Client: The target is an OmpA family protein from Ornithobacterium rhinotracheale: MKLGGYTDNAGSQEVNQPLSNERAQTAMKTMVSLGLKKDRVSAEGYGAAHFVCATNDTPACMAQNRRVDLRVVEK

The starting minibinder is: SNHHSKYYFIRVRDLGFGKFRIEVIGNISEKTKKRAARIQRRIARNMKKEYEKKGFSVKIEEYKDENGNVVIDVYVTDEEDAKRLQ

Structure prediction before any mutation:
């Protein structure tokens, strides 16, 4: 399982990259606390990237981009 | 093309006010939907337990989206507590 943290496009790269990484790390700690093995979980922040709502032109659109995605291998 | 998805996403959105939504993104088989739902339920139950330890009243609601994927909402039920958690 791989965790990705994301932001909207507001703010600078210097703010968004660390923020997204913190979200991903917090989610990873949660998954480990659920009993998932540490060697099966990794986390990375991507900042303002891979937008769900690409325009970032309304508060509702931007809110869709502020998230954590857990990438799971389909078996 | 041979580009069958070999992965899917479980997305955890913070909707604010002590509410989270746990959903599935991707075109996945019924077998994989069942596997994903087990993961989603584990996440939801852990979130509920952790918030209950902190003194919150928490509810879990499960339903399916238009693609048949499980969606789980986890939220604090007391309005004043919810406001403090944004």
């Amino acid at each position: 399982m791989k965790l990705g943290g994301y932001t909207d496009n507001a703010g600078s790269q210097e703010v968004n990259q660390p923020l997204s990484n913190e979200r991903a790390q917090t989610a990873m700690k949660t998954m480990v606390s659920l009993g998932l093995k540490k060697d099966r979980v990794s986390a990375e922040g991507y900042g303002a990237a891979h937008f769900v709502c690409a325009t970032n032109d309304t508060p509702a659109c931007m809110a869709q981009n502020r998230r954590v995605d857990l990438r799971v291998v389909e078996k | 093309s041979n580009h069958h998805s070999k992965y899917y996403f479980i997305r955890v959105r913070d909707l604010g006010f002590g509410k989270f939504r746990i959903e599935v993104i991707g075109n996945i088989s019924e077998k994989t939907k069942k596997r994903a739902a087990r993961i989603q339920r584990r996440i939801a139950r852990n979130m509920k337990k952790e918030y209950e330890k902190k003194g919150f009243s928490v509810k879990i609601e499960e339903y399916k989206d238009e693609n048949g994927n499980v969606v789980i909402d986890v939220y604090v039920t007391d309005e004043e507590d919810a406001k403090r958690l944004q």

Consultant: Every structure and change in binding discussed here is predicted, not measured.

Client: Gain, loss or no change from F9Y with V12I in the binder?

Consultant: A predicted gain, so this mutant becomes the reference. Both sit in the binder's first strand, which pairs with a target strand. I12 keeps the backbone hydrogen bond to target V68 and adds packing against L70, plausibly through its extra carbon. Y9 rests on target D69 and R71 as F9 did. Either mutation could contribute.

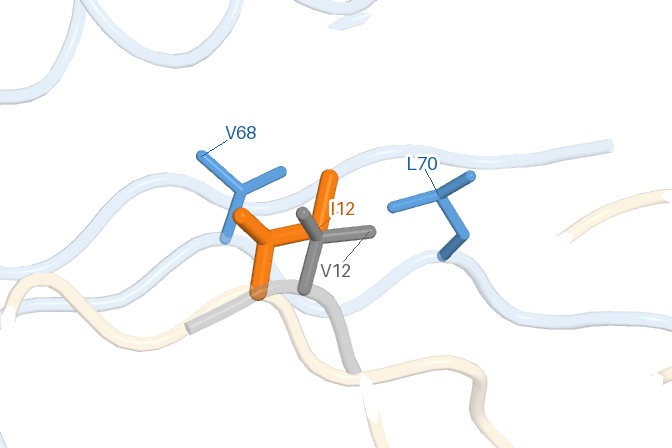
Binder V12I beside target V68 and L70, with the old side chain gray, the new one orange and target residues blue. Only one of the repeated predictions is pictured each time, with dashes for its possible hydrogen bonds; the text goes by what most predictions agree on, which may be fewer bonds.

Client: Do T32R and R42V reduce the binder's affinity for the target?

Consultant: Yes, predicted affinity falls. Both lie in the binder's first helix. R32 still touches target E74 but loses threonine's hydrogen bond and forms no salt bridge, despite its charge. V42 still meets target L34, but its side chain cannot hydrogen-bond to that backbone as arginine did.

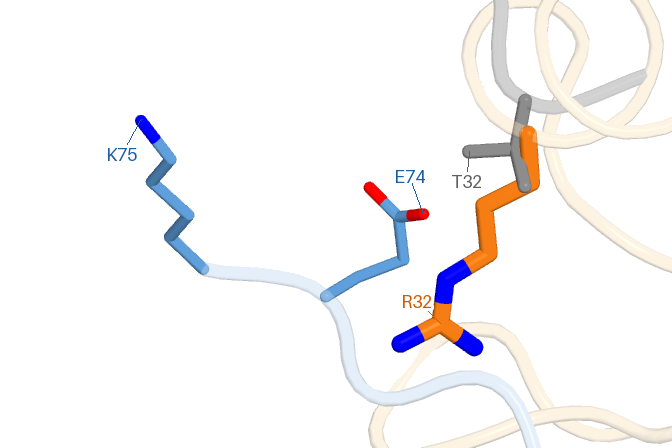
Binder T32R with target E74 and K75.

Client: Are R11Y and D14S likely to make the binder stickier?

Consultant: No, likely far less sticky. On the strand, Y11 packs against target V52, R67 and D69 but gives up the salt bridge to D69. S14 loses a salt bridge to target R23 and hydrogen bonds to R66. Removing two charge pairs probably outweighs the added packing.

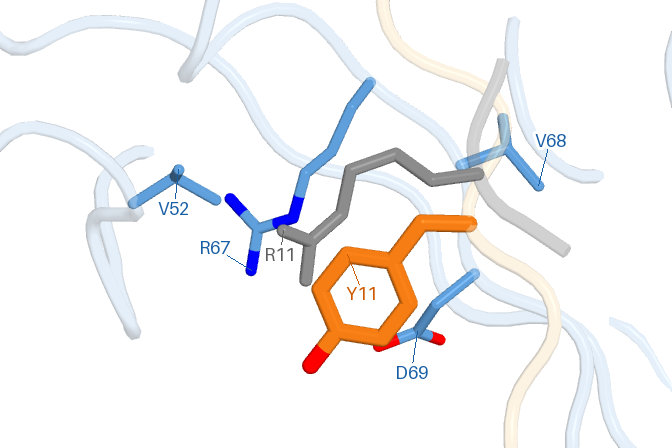
Binder R11Y among target V52, R67, V68 and D69.

Client: Does the S5A, N46S mutant weaken or strengthen the association?

Consultant: It is predicted to do neither. The binder's loop residue S5 only grazed target V73. In the helix, S46 loses asparagine's hydrogen bond and packing with target T30, which suggests those contacts are dispensable.

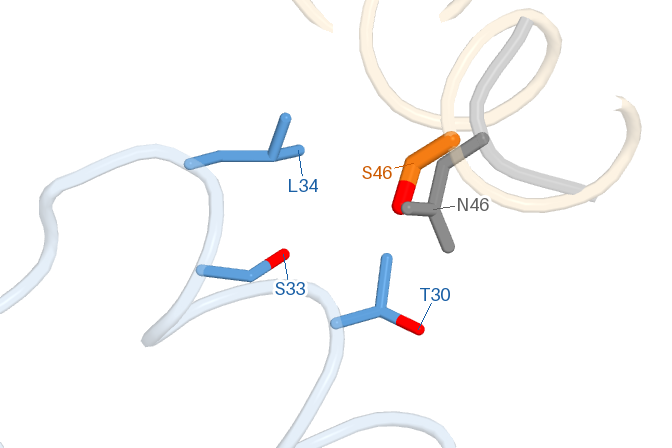
Binder N46S near target T30, S33 and L34.

Client: Gain, loss or no change from Y7F with I12M?

Consultant: Essentially no predicted change. On the strand, F7 keeps an aromatic ring against target R71 and also reaches V73. M12 retains the backbone bond while shifting its packing from target L70 to V68. Binder D14 loses its polar contacts, and the contacts don't explain why that has no net cost.

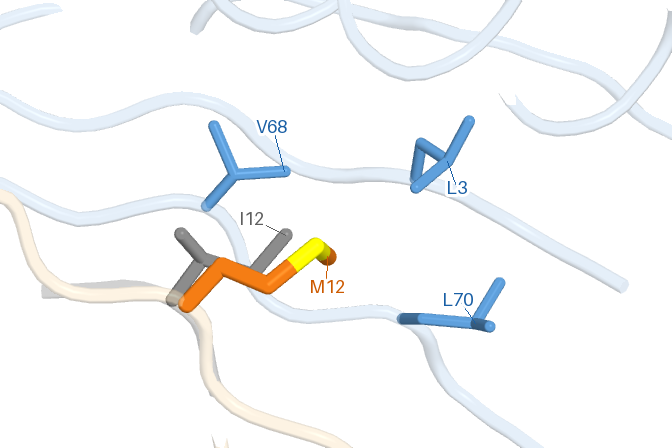
Binder I12M with target L3, V68 and L70.

Client: Do L15F and S29H reduce affinity?

Consultant: No, predicted affinity stays about level. Strand position 15 only brushes target A63 and R66 with either side chain. Loop position 29 bonds to target E74 through its backbone, which histidine can supply as well as serine.

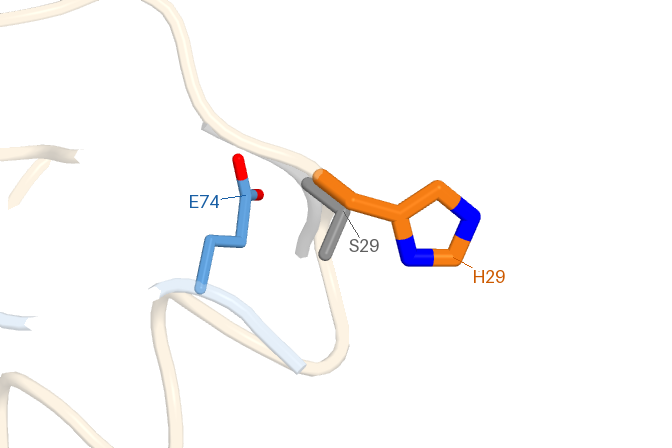
Binder S29H beside target E74.

Client: Are I10R and T32V likely to make it stickier?

Consultant: No, likely far less sticky, and the complex cannot be modelled with confidence, so the new contacts are unknown. Binder I10 sat in the paired strand, backbone-bonded to target L70, and a charge may be unwelcome in that hydrophobic spot. Valine also lacks the hydroxyl that T32 offered target E74.

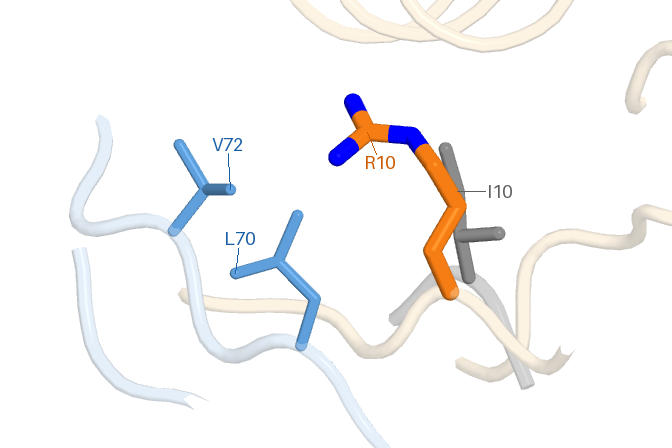
Binder I10R near target L70 and V72.

Client: Does the Y7D, D14Q mutant weaken or strengthen the association?

Consultant: It weakens it, by prediction. D7 replaces ring packing on target R71 with a salt bridge. Q14 keeps the backbone pairing with target R66 but, being neutral, loses the salt bridge to R23. Binder K6 also loses its backbone bond to target E74. The new charge pair apparently cannot compensate.

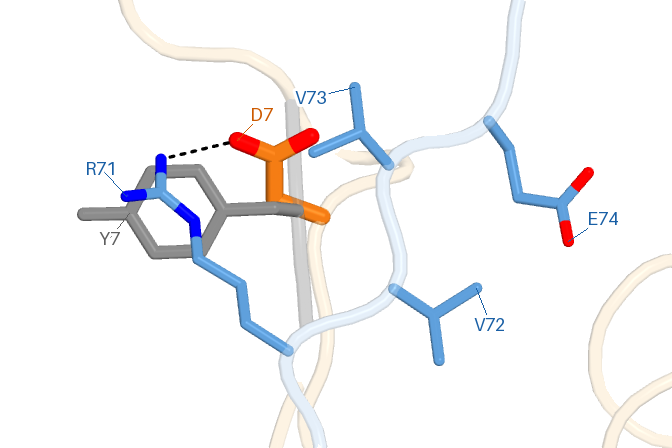
Binder Y7D with target R71, V72, V73 and E74.

Client: Gain, loss or no change from Y7E with E50F?

Consultant: A predicted loss. E7 also forms a salt bridge with target R71, while helix position 50 has no lasting target contact before or after. Binder I28 and S29 lose hold of target E74 as binder R35 pairs with it. The contacts don't single out a cause.

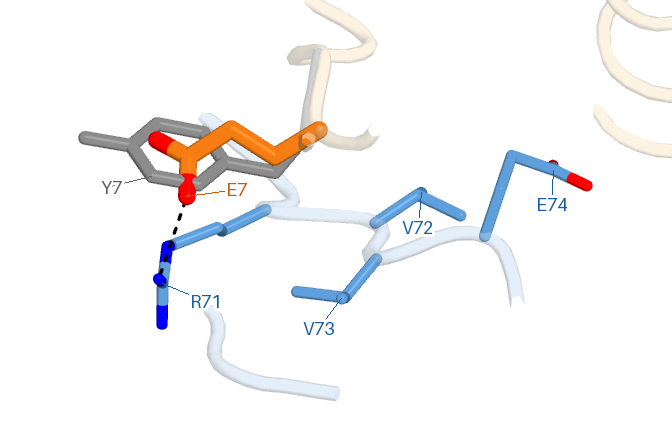
Binder Y7E with target R71, V72, V73 and E74.

Client: Do Y8H and I43S reduce affinity?

Consultant: Yes, predicted affinity drops sharply. H8 keeps the strand's backbone bond to target V72 but no longer packs against that residue. In the helix, small, polar S43 gives up isoleucine's contact with target M31. Thinner cover over these nonpolar residues is a plausible cause.

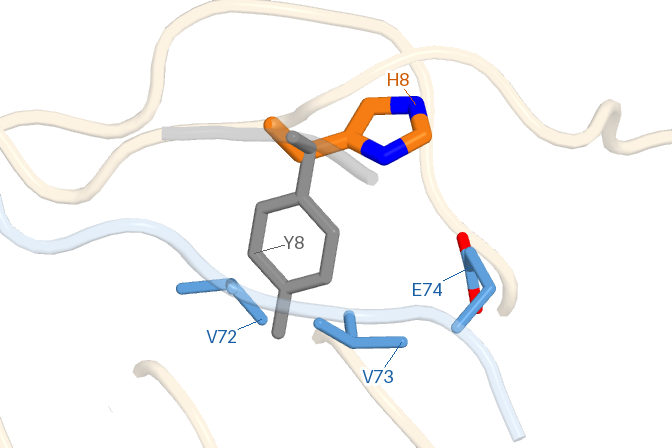
Binder Y8H beside target V72, V73 and E74.

Client: Are K6Y and R11K likely to make it stickier?

Consultant: No, likely much less sticky. Loop residue Y6 meets target E74 as K6 did, although binder I28, S29 and T32 lose interactions there. K11 keeps the positive charge yet loses the salt bridge and packing with target D69. Arginine's broad tip may fit this site better.

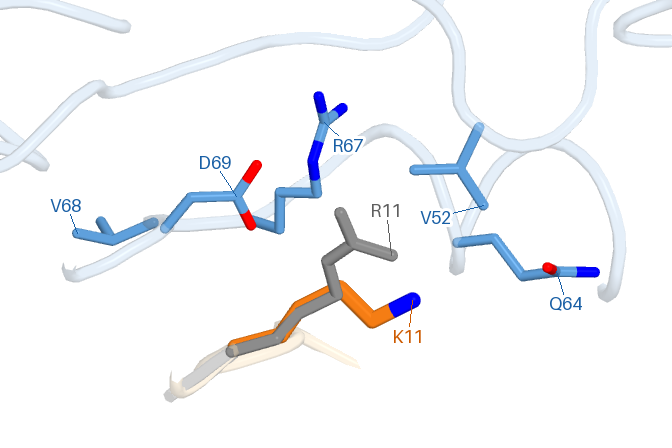
Binder R11K among target V52, Q64, R67, V68 and D69.

Client: Does the L15A, I28Y mutant weaken or strengthen the association?

Consultant: It is predicted to strengthen it, and becomes the reference. Neither new residue holds a steady target contact, whereas L15 grazed target A63 and R66, and loop residue I28 leaned on E74. Nearby, binder R13 gains packing on target R67, while binder D14 meets A63 and moves its salt bridge from R23 to R66. The benefit may be indirect, with this end of the strand settling closer.

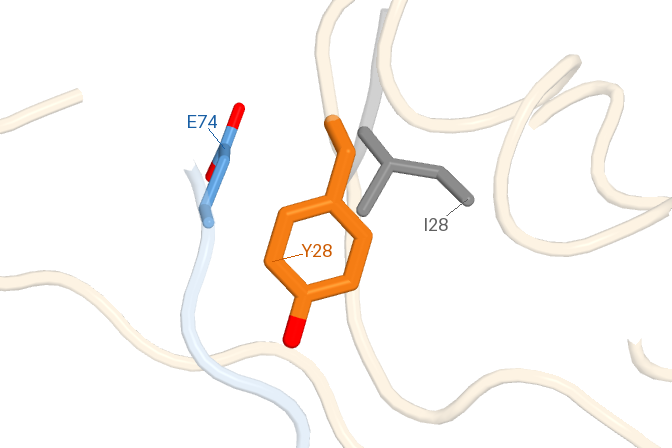
Binder I28Y near target E74.

Client: Gain, loss or no change from R11Q with D14N?

Consultant: A large predicted loss. Q11 offers target D69 a hydrogen bond in place of a salt bridge. N14 loses both the salt bridge and backbone pairing with target R66. Neutral amides seem poor substitutes for this pair of charges.

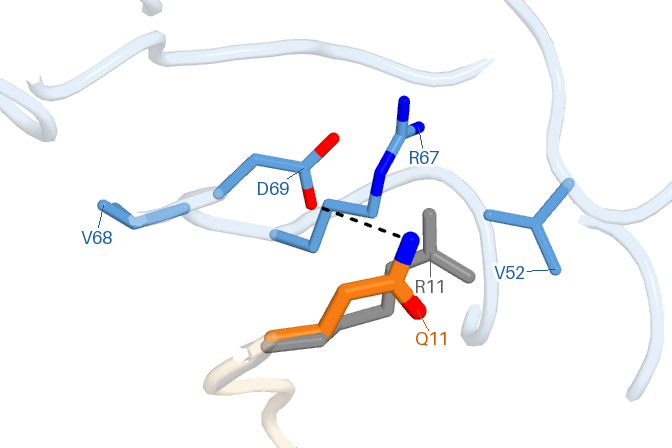
Binder R11Q with target V52, R67, V68 and D69.

Client: Do R11K and D14S reduce affinity?

Consultant: Yes, the predicted affinity is lower. This time K11 does form the salt bridge to target D69, though it stops packing on R67, and S14 hardly reaches target A63 or R66. The surviving charge pair may explain why the drop is milder than with R11Q and D14N.

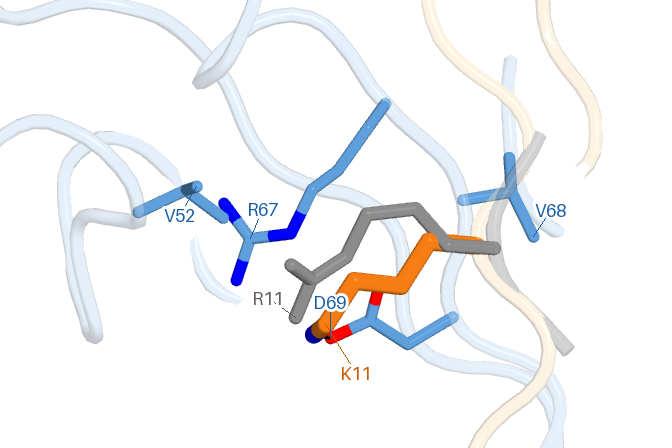
Binder R11K with target V52, R67, V68 and D69.

Client: Are Y7E and I39M likely to make it stickier?

Consultant: No, likely about unchanged. E7 again swaps ring packing for a salt bridge with target R71, and helix residue M39 skims target M31 much as isoleucine did. Glutamate at 7 is therefore not always costly. Binder T32 also loses contact with target E74 without a net penalty.

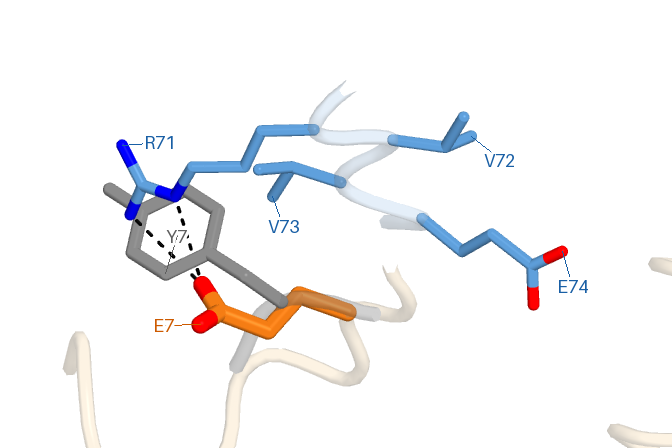
Binder Y7E with target R71, V72, V73 and E74.

Client: Does the Y9F, Y28I mutant weaken or strengthen the association?

Consultant: Neither, in the predictions. These reversions leave F9 on target D69 and R71 and return I28 to target E74. That hints that I12 and A15 mattered more in the earlier gains, although neither is tested alone.

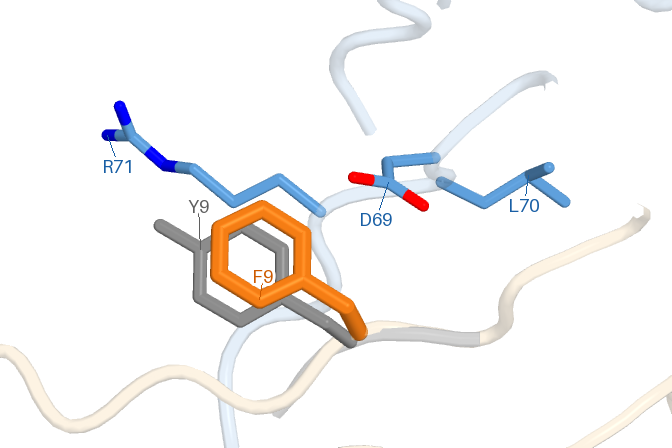
Binder Y9F beside target D69, L70 and R71.

Client: Gain, loss or no change from T32D with N46L?

Consultant: A predicted loss. D32 replaces the hydrogen bond to target E74 with a nearby like charge, and binder Y8 stops packing there. L46 touches target T30 and L34 as asparagine did, so repulsion at 32 is the likelier cause.

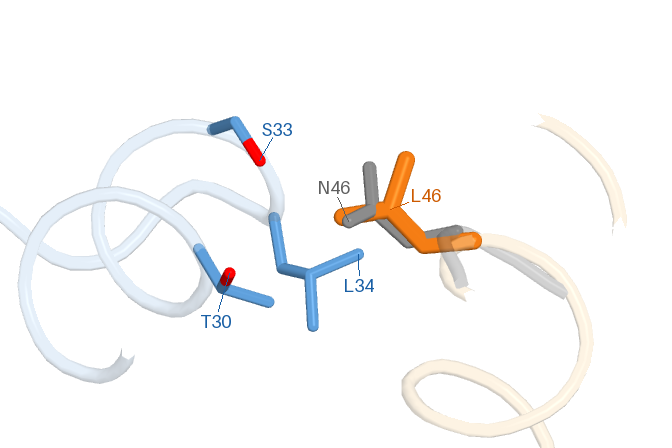
Binder N46L with target T30, S33 and L34.

Client: Do R42H and I43W reduce affinity?

Consultant: No, predicted affinity holds roughly steady. H42 still packs on target L34 but loses the hydrogen bond to its backbone. W43 spreads beyond target M31 to A27, T30 and L70. The two effects may cancel, or both may be small.

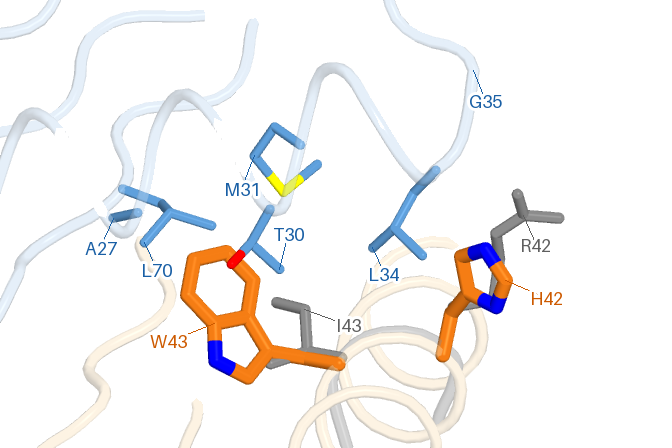
Binder I43W and R42H with target A27, T30, M31, L34, G35 and L70.

Client: Are R11Y and R42Y likely to make it stickier?

Consultant: No, likely far less sticky. Y11 touches target D69 without a salt bridge, Y42 touches target L34 without a hydrogen bond, and binder I12 and D14 lose packing. Since the bond from 42 also disappears in the neutral R42H, I43W mutant, suspicion falls mainly on R11Y.

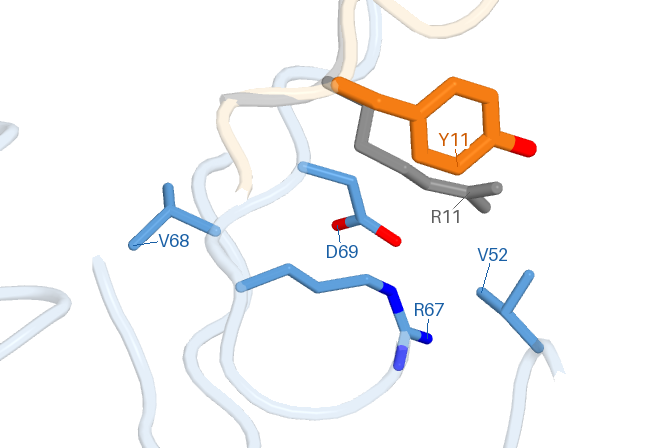
Binder R11Y with target V52, R67, V68 and D69.

Client: Which design comes out best?

Consultant: The reference carrying F9Y, V12I, L15A and I28Y, which is predicted to bind far better than the start, with a confidently modelled interface: SNHHSKYYYIRIRDAGFGKFRIEVIGNYSEKTKKRAARIQRRIARNMKKEYEKKGFSVKIEEYKDENGNVVIDVYVTDEEDAKRLQ

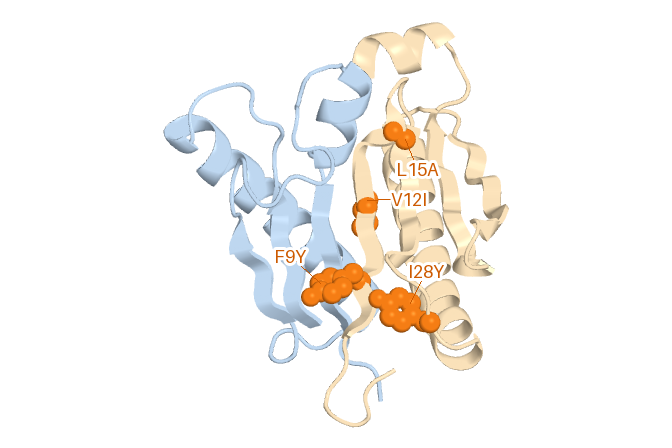
The final complex, with the target pale blue, the binder pale orange and side chains that differ from the start as orange spheres.

Client: What does this target want from a binder?

Consultant: The predictions favor a strand whose backbone pairs with target R66, V68, L70, V72 and E74. On it, they favor arginine at binder position 11 for target D69 and aspartate at 14 for target R66. Every mutant replacing either fares worse, though always alongside another mutation. They also favor tyrosine at 8 over target V72, isoleucine at 10, and a hydrophobic residue at 12, either isoleucine or methionine. Aromatic rings at 7 and 9 suit target R71, and alanine suffices at 15.

In the binder's helix, they favor threonine at 32 beside target E74 and a sizeable nonpolar residue at 43 against target M31. Positions 5, 29 and 46 appear more forgiving.

With the caution that all mutations come in pairs, the predictions argue against neutralizing 11 or 14, putting a charge at 10 or 32, and thinning the hydrophobic cover at 8 and 43. An acid at 7 makes a new salt bridge, yet no mutant carrying one is predicted to bind better.